# Reading a minibinder interface, one mutant at a time

The target is a NUDIX hydrolase from Arthrobacter, or possibly one domain of it. Its binding site combines a largely nonpolar helical face, a neighboring strand with aromatic side chains, and loops near the N-terminus. The binder is an 81-residue helical protein.

Target sequence: MADQHAKGAMTAFSIPATSSLPAVGKVAIYILNGDLDKYITFTQPDFPEAGRQVPAGTIEDGETPPQAASRELQEETGLNRRISLFHFADSVYDMSRYKPEIQIRSWFLGVAEADDFPTGRWTQIERRADQPDIVAEFSWTEISFQEQLIAGHSDLLPVALHLAHSWSLNS

Starting binder: MKKKINPETQQKRSEESPEVHNFAIALMAELFKEYGYDKELDKYIREIMRIAFTSEESDEEIIEKLRELAEEYIEKAKERQ

Folding the sequences together gives this model.
Amino acid sequence: MADQHAKGAMTAFSIPATSSLPAVGKVAIYILNGDLDKYITFTQPDFPEAGRQVPAGTIEDGETPPQAASRELQEETGLNRRISLFHFADSVYDMSRYKPEIQIRSWFLGVAEADDFPTGRWTQIERRADQPDIVAEFSWTEISFQEQLIAGHSDLLPVALHLAHSWSLNS
Amino acid sequence: MKKKINPETQQKRSEESPEVHNFAIALMAELFKEYGYDKELDKYIREIMRIAFTSEESDEEIIEKLRELAEEYIEKAKERQ
């Protein structure tokens, strides 16, 4: 029993050996609040089919995963100061339902201090020269394991929560 | 004497024994996916993390212990269904 679960878990977090789809490096970021009962997510009101997501983005040429995570967090949420981000996991996600790629995801965990972000909801607007603005509505979302975010964005949330709790008990 | 679980000890394990680190993370993720979140079973998760990130045993001994803990988790989870 344990061998089957361990074997399956290791396979789910590695690149499929037979895939012909291009592999794309991504970062994904969980920011938990100090009480460890909420995390930052966003939606796009003009494109509800995009679903609820966590801050995430492509690792650019010449970036390390930590550099990409810090950049994406700042760009997407509007954060104007550093939060310590810990690279706690890697995973492989088959994105083929949405586009022809395999994502190699580097997962980061941070715990926000009281003044890092607004306490409720806030909006980030990306202006584009010849296209409509992109509106992202960010919020502190209750941590729930019965609800799933789009494209596996909540897959490692229970692990992240346990890590954060362990860190707080040992400090 | 137990070492503390914190970002530094986890990072050290990730660098020195990436197979152990990655196995533990994947194992916990699969347990949560398969059986959900159950507070009464948290003691098994805490022990998995402690062994995976702080034990000074060999990688093989650590992985074997993690498998045993996962089997106990699974048995208890099935009894609670």

All structures and binding changes here are computational predictions, not observations. Each mutant is made from, and compared with, the best design so far, called the baseline.

## 1. L27F/E71P

Binder L27, in helix 2, rests against target A6, while E71, in helix 4, grazes target A2. Placed in the baseline, L27F/E71P unfavorably shifts predicted binding.

F27 finds no steady partner, P71 meets target A2, and binder P7 loses target F86. The ring may fit poorly, or proline may disturb its helix. The baseline stands.

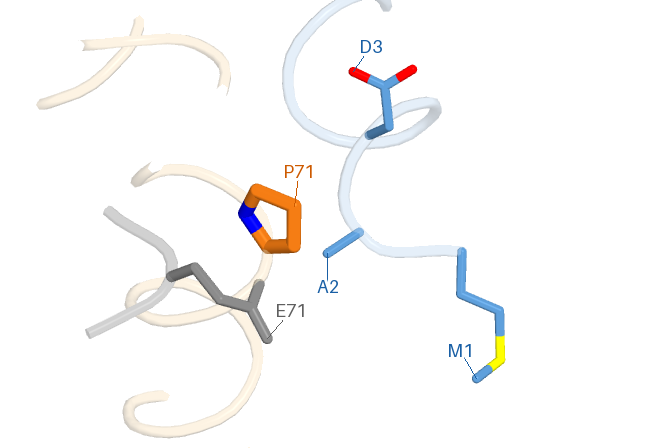
E71P beside target M1, A2 and D3, with the old side chain gray, the new one orange and target residues blue. In every panel, a dashed line is a polar contact in that particular model; the discussion ignores those that don't recur across predictions.

## 2. M28Q

Binder M28, in helix 2, lies against target V159. For this binder, M28Q is predicted to hinder binding severely.

The mutant cannot be placed reliably on the target. Glutamine is about as long as methionine, so the likely problem is a polar amide facing a nonpolar valine. M28 stays.

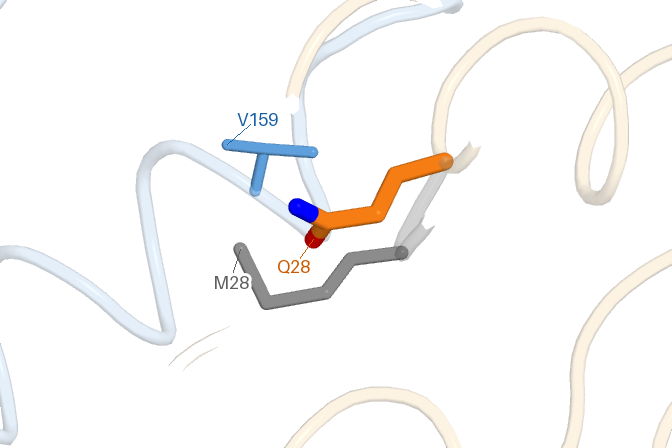
M28Q beside target V159.

## 3. Q10A/A26V

Binder Q10, in helix 1, touches target F86 and L163; A26, in helix 2, touches target A9 and F13. There is reason to expect that Q10A/A26V makes binding much weaker.

No dependable complex emerges. Alanine may leave a gap at position 10, or valine may crowd position 26. Neither is kept.

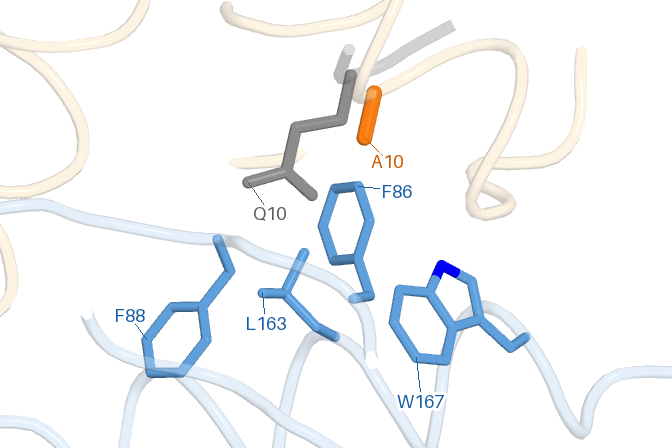
Q10A among target F86, F88, L163 and W167.

## 4. K4E/Q10G/H21R/M28K

Binder K4, in the opening loop, touches target N170, and H21, in helix 2, brushes target F88. Q10 and M28 cover target F86, L163 and V159. The modelled grip of this mutant loosens sharply.

Its position on the target is uncertain. Glycine removes a side chain and lysine brings charge to a nonpolar contact, both plausible costs, but no single replacement can be blamed. All are dropped.

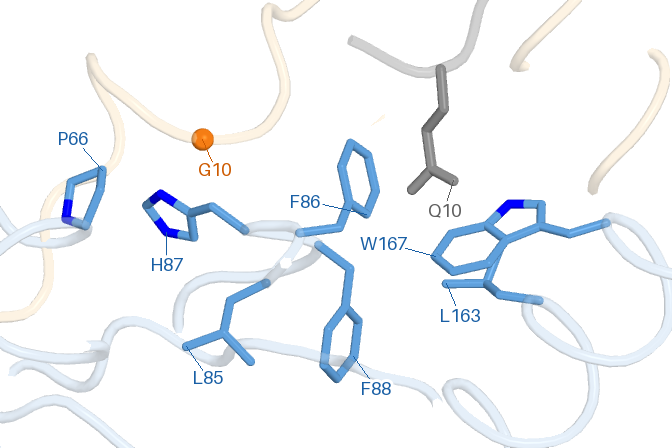
Q10G, laid onto the earlier design's pose, near target F86, F88, L163 and W167.

## 5. H21D

Binder H21 makes only glancing contact with target F88. Note on H21D: predicted binding goes far down.

No trustworthy arrangement is found. A short, charged carboxylate probably suits this aromatic neighborhood poorly, so even a light contact can be sensitive. The baseline is unchanged.

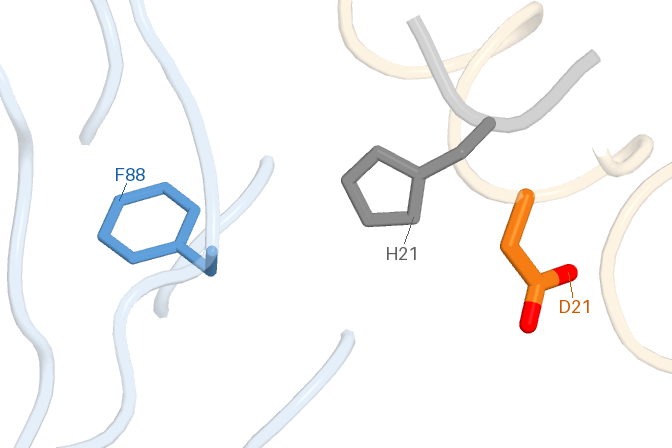
H21D beside target F88.

## 6. Y37L

Binder Y37, in the loop after helix 2, leans on target F145 and H162. Flag on Y37L: possible no-op for affinity, with predicted binding about the same.

L37 keeps target F145 but not H162, and binder A29 loses target F13. A nonpolar contact with F145 may be enough here. With no gain, Y37 remains.

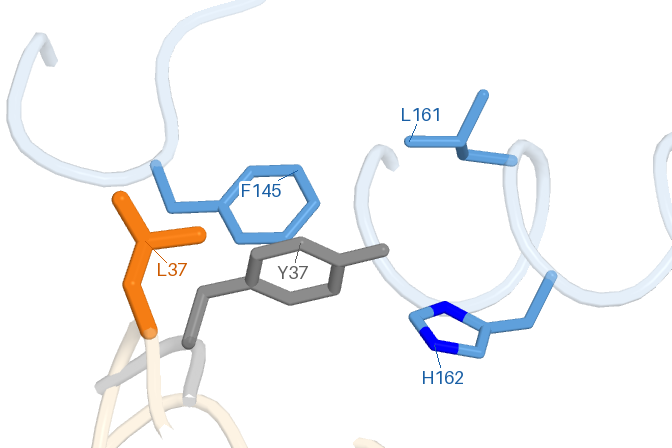
Y37L near target F145, L161 and H162.

## 7. I5E

Binder I5, in the opening loop, sits against target S166. Placed in the baseline, I5E shifts predicted binding very unfavorably.

The model offers no reliable placement. Although serine is polar, covering it with a hydrocarbon side chain may cost less than stripping water from a carboxylate. The mutant is set aside.

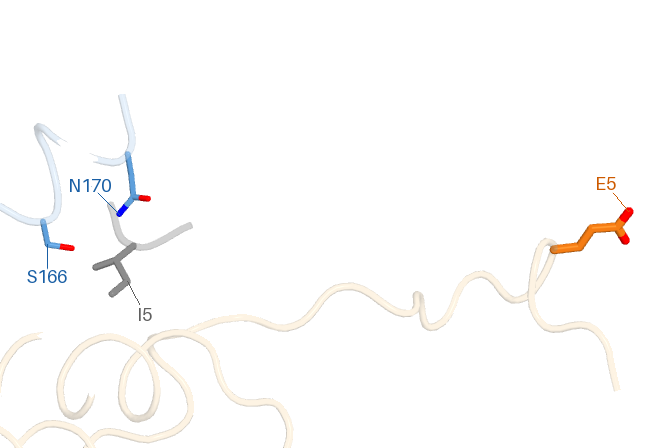
I5E, laid onto the earlier design's pose, near target S166 and N170.

## 8. I5L/P7R/D42S/M49Q

Binder I5 touches target S166, and P7, in helix 1, touches target F86 and W167. In helix 3, D42 hydrogen-bonds to target H162 and M49 rests against it. For this binder, the combination is predicted to help binding.

L5 skims target S166 and N170, R7 retains both aromatic partners, and Q49 hydrogen-bonds to target H162 and S166. S42 has no steady contact, and binder Q10 loses target L163. The new hydrogen bonds may contribute, as may arginine's affinity for rings, but the credit cannot be divided. This mutant becomes the baseline.

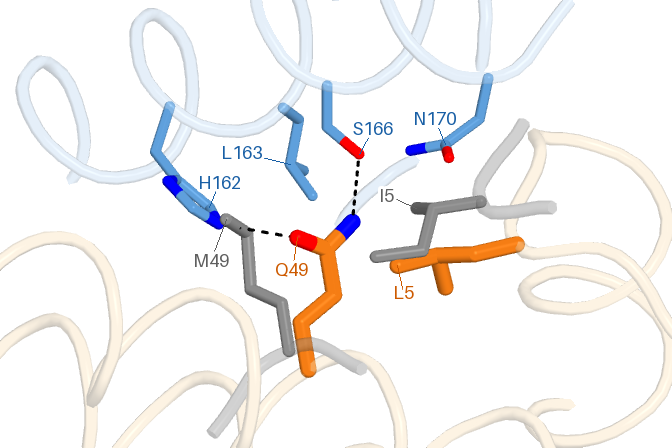
M49Q and I5L near target H162, L163, S166 and N170.

## 9. M28I/E71D

Binder M28 touches target V159, and E71 now rests on target A2. There is reason to expect that M28I/E71D makes binding far weaker.

The complex is poorly defined. Isoleucine is nonpolar but shorter and branched, so position 28 may need methionine's shape as well as its chemistry. E71D could also be responsible. Both are discarded.

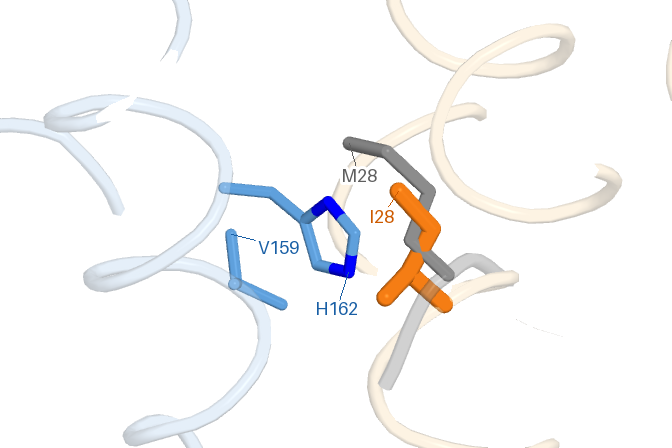
M28I near target V159 and H162.

## 10. E30K/F32L/E34R/I45G

In binder helix 2, E30 touches target H5, E34 grazes it, and F32 spans target P158, V159 and H162. I45, in helix 3, also meets target H162. The mutant's predicted grip loosens greatly.

K30 touches target A9, L32 keeps only P158, R34 has no steady partner, and G45 hardly reaches H162. Binder K33 gains a salt bridge to target D155, and Q49 settles against target H162. These additions apparently cannot offset the thinner packing, though the individual effects are unresolved. The baseline holds.

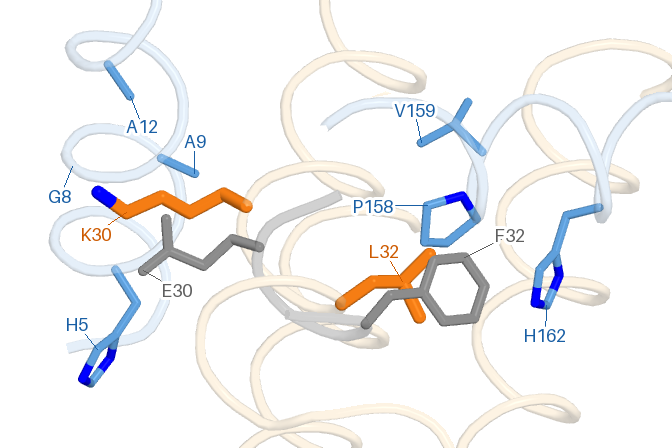
F32L and E30K near target H5, A9, P158, V159 and H162.

## 11. Q10E/F23L/A26F/E71P

Binder Q10 touches target F86 and hydrogen-bonds to the backbone of target F88. In helix 2, F23 meets target A6 and M10, and A26 meets target A9 and F13. E71 touches target A2. Note on this mutant: computed binding goes down.

The binder shifts. E10 touches target F86 and L163 without the hydrogen bond, F26 keeps only F13, and L23 and P71 lack steady contacts. Binder Y37 gains target P158 and L161, while binder I74 loses target H5. Reduced contact with the target's N-terminal stretch may contribute. Nothing is carried forward.

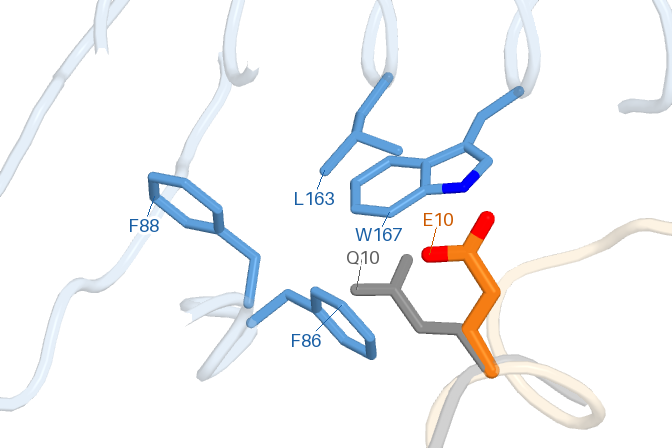
Q10E among target F86, F88, L163 and W167.

## 12. F32V

Binder F32 covers target P158, V159 and H162. Flag on F32V: possible large affinity loss, according to the model.

V32 reaches only P158, and the binder moves. Binder I25 trades target V159 for A89, A26 loses target F13, and Q10 switches its hydrogen bond from target F88 to W167. L5 closes on target S166. Valine is probably too short to span the patch, and F32 stays.

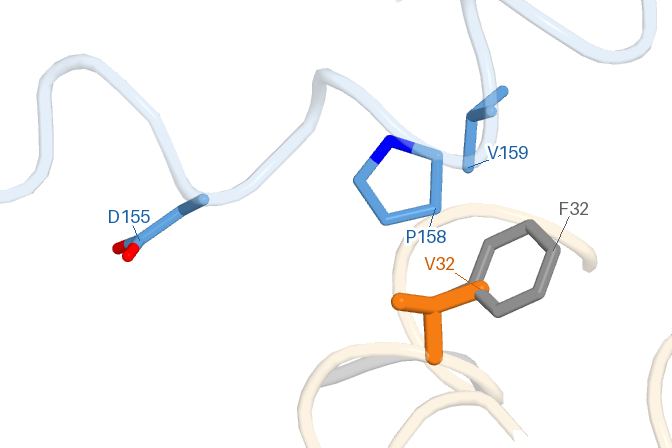
F32V, with the old binder laid onto the new pose, near target D155, P158 and V159.

## 13. A70F

Binder A70, in helix 4, lightly touches target A2. Placed in the baseline, A70F unfavorably shifts modelled binding.

F70 contacts target H5 and A6, binder R7 hydrogen-bonds to target S84, and Q11 gains target F86. However, Q10 loses its bond to the target F88 backbone. The contacts do not clearly explain the decline, but they show that added contact need not help. A70 is retained.

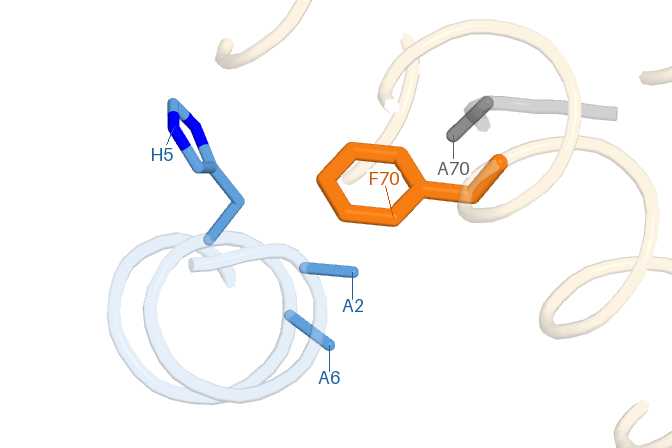
A70F near target A2, H5 and A6.

## 14. R7D/Q49D

Binder R7 lies against target F86 and W167, while Q49 hydrogen-bonds to target H162 and S166. For this binder, R7D/Q49D is expected to hinder binding heavily.

No convincing complex forms in the model. Aspartate is a poor partner for aromatic faces, and it lacks glutamine's reach and hydrogen-bond donor. Either replacement could explain the result, and neither is adopted.

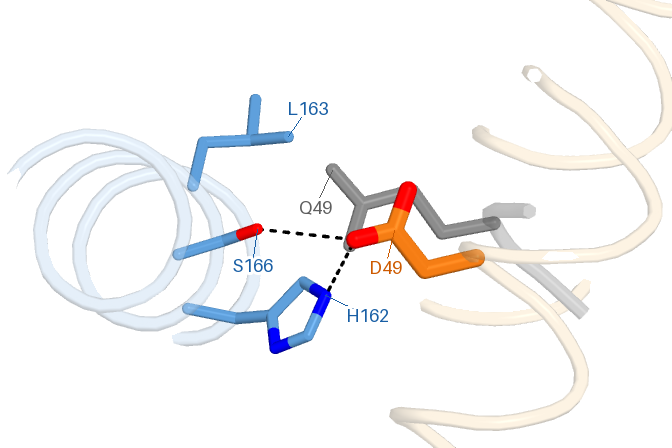
Q49D near target H162, L163 and S166.

## 15. H21Y

Binder H21 brushes target F88 and A89. There is reason to expect that H21Y makes binding stronger.

Y21 lies against target F88 and hydrogen-bonds to its backbone. As the binder shifts, L5 gains target S166, R7 trades target F86 for a hydrogen bond to S84, Q10 moves its bond from target F88 to S166, and Q49 loses its bond to target H162. Tyrosine probably suits an exposed strand by offering both a ring and a hydroxyl, which aspartate cannot. This is the new baseline.

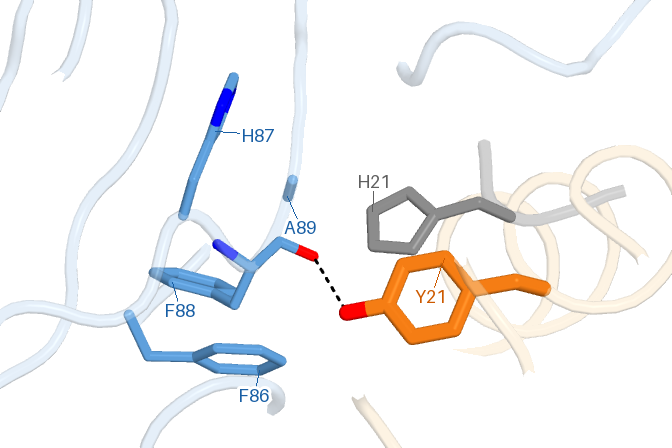
H21Y beside target F86, H87, F88 and A89.

## 16. Q10M/F32L

Binder Q10 now hydrogen-bonds to target S166 and W167, and F32 covers target P158, V159 and H162. The predicted grip of the Q10M/F32L mutant tightens.

The binder shifts again. M10 nestles among target F86, L163 and W167, and L32 keeps all of phenylalanine's partners. Binder R7 regains target F86, and Q49 touches target L163 and hydrogen-bonds to S166. Binder Q11, I25 and E30 lose target F86, L163 and F13, respectively.

Methionine plausibly fills a nonpolar hollow, though its effect is not isolated. Leucine's better coverage here than in mutant 10 suggests that position 32 depends on its surroundings. Both replacements are kept.

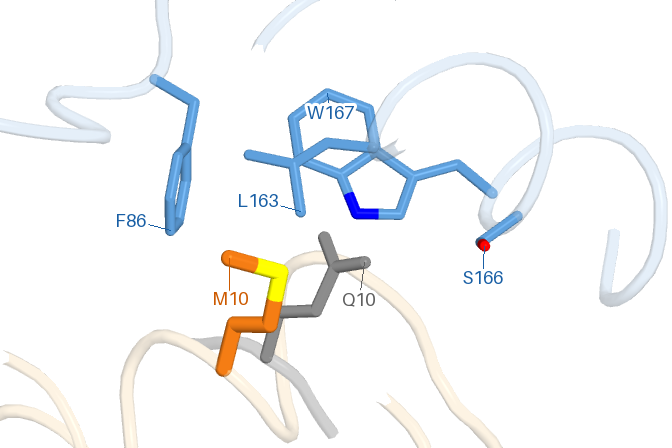
Q10M among target F86, L163, S166 and W167.

## What the target wants

The best design overall is mutant 16, which carries I5L/P7R/Q10M/H21Y/F32L/D42S/M49Q. It is predicted to bind far better than the start, with a confidently modelled interface.

Final binder: MKKKLNRETMQKRSEESPEVYNFAIALMAELLKEYGYDKELSKYIREIQRIAFTSEESDEEIIEKLRELAEEYIEKAKERQ

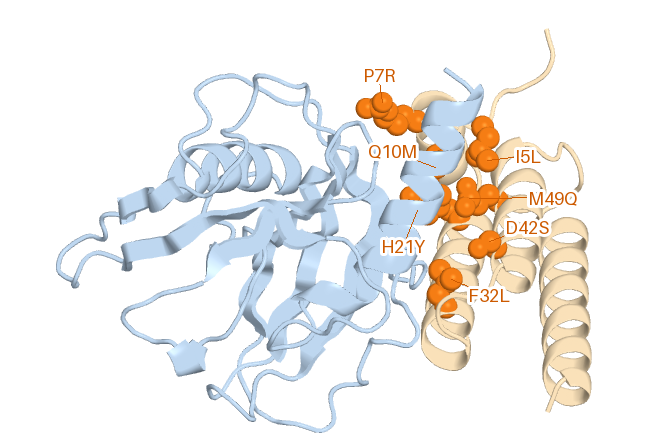
The whole final complex, with the target pale blue, the binder pale orange and side chains that differ from the start as orange spheres.

The predictions favor nonpolar coverage of the target helix: binder M10 among target F86, L163 and W167, M28 against target V159, and leucine or phenylalanine at binder position 32 across target P158, V159 and H162. Binder I45 also meets target H162, while position 37 accepts tyrosine or leucine against target F145.

Around this core, they favor binder Y21 at target F88, R7 along the target's aromatic rings, and a nonpolar binder position 5 at target S166. In the final model, binder Q49 hydrogen-bonds to target S166, S42 to target H162, and the L5 backbone to target N170.

They disfavor glutamate at binder position 5, aspartate at 21, glutamine at 28, valine at 32 and phenylalanine at 70. Very small residues at 10 or 45, aspartate at 7 or 49, isoleucine or lysine at 28, and proline at 71 also look risky, though these appear only in combinations.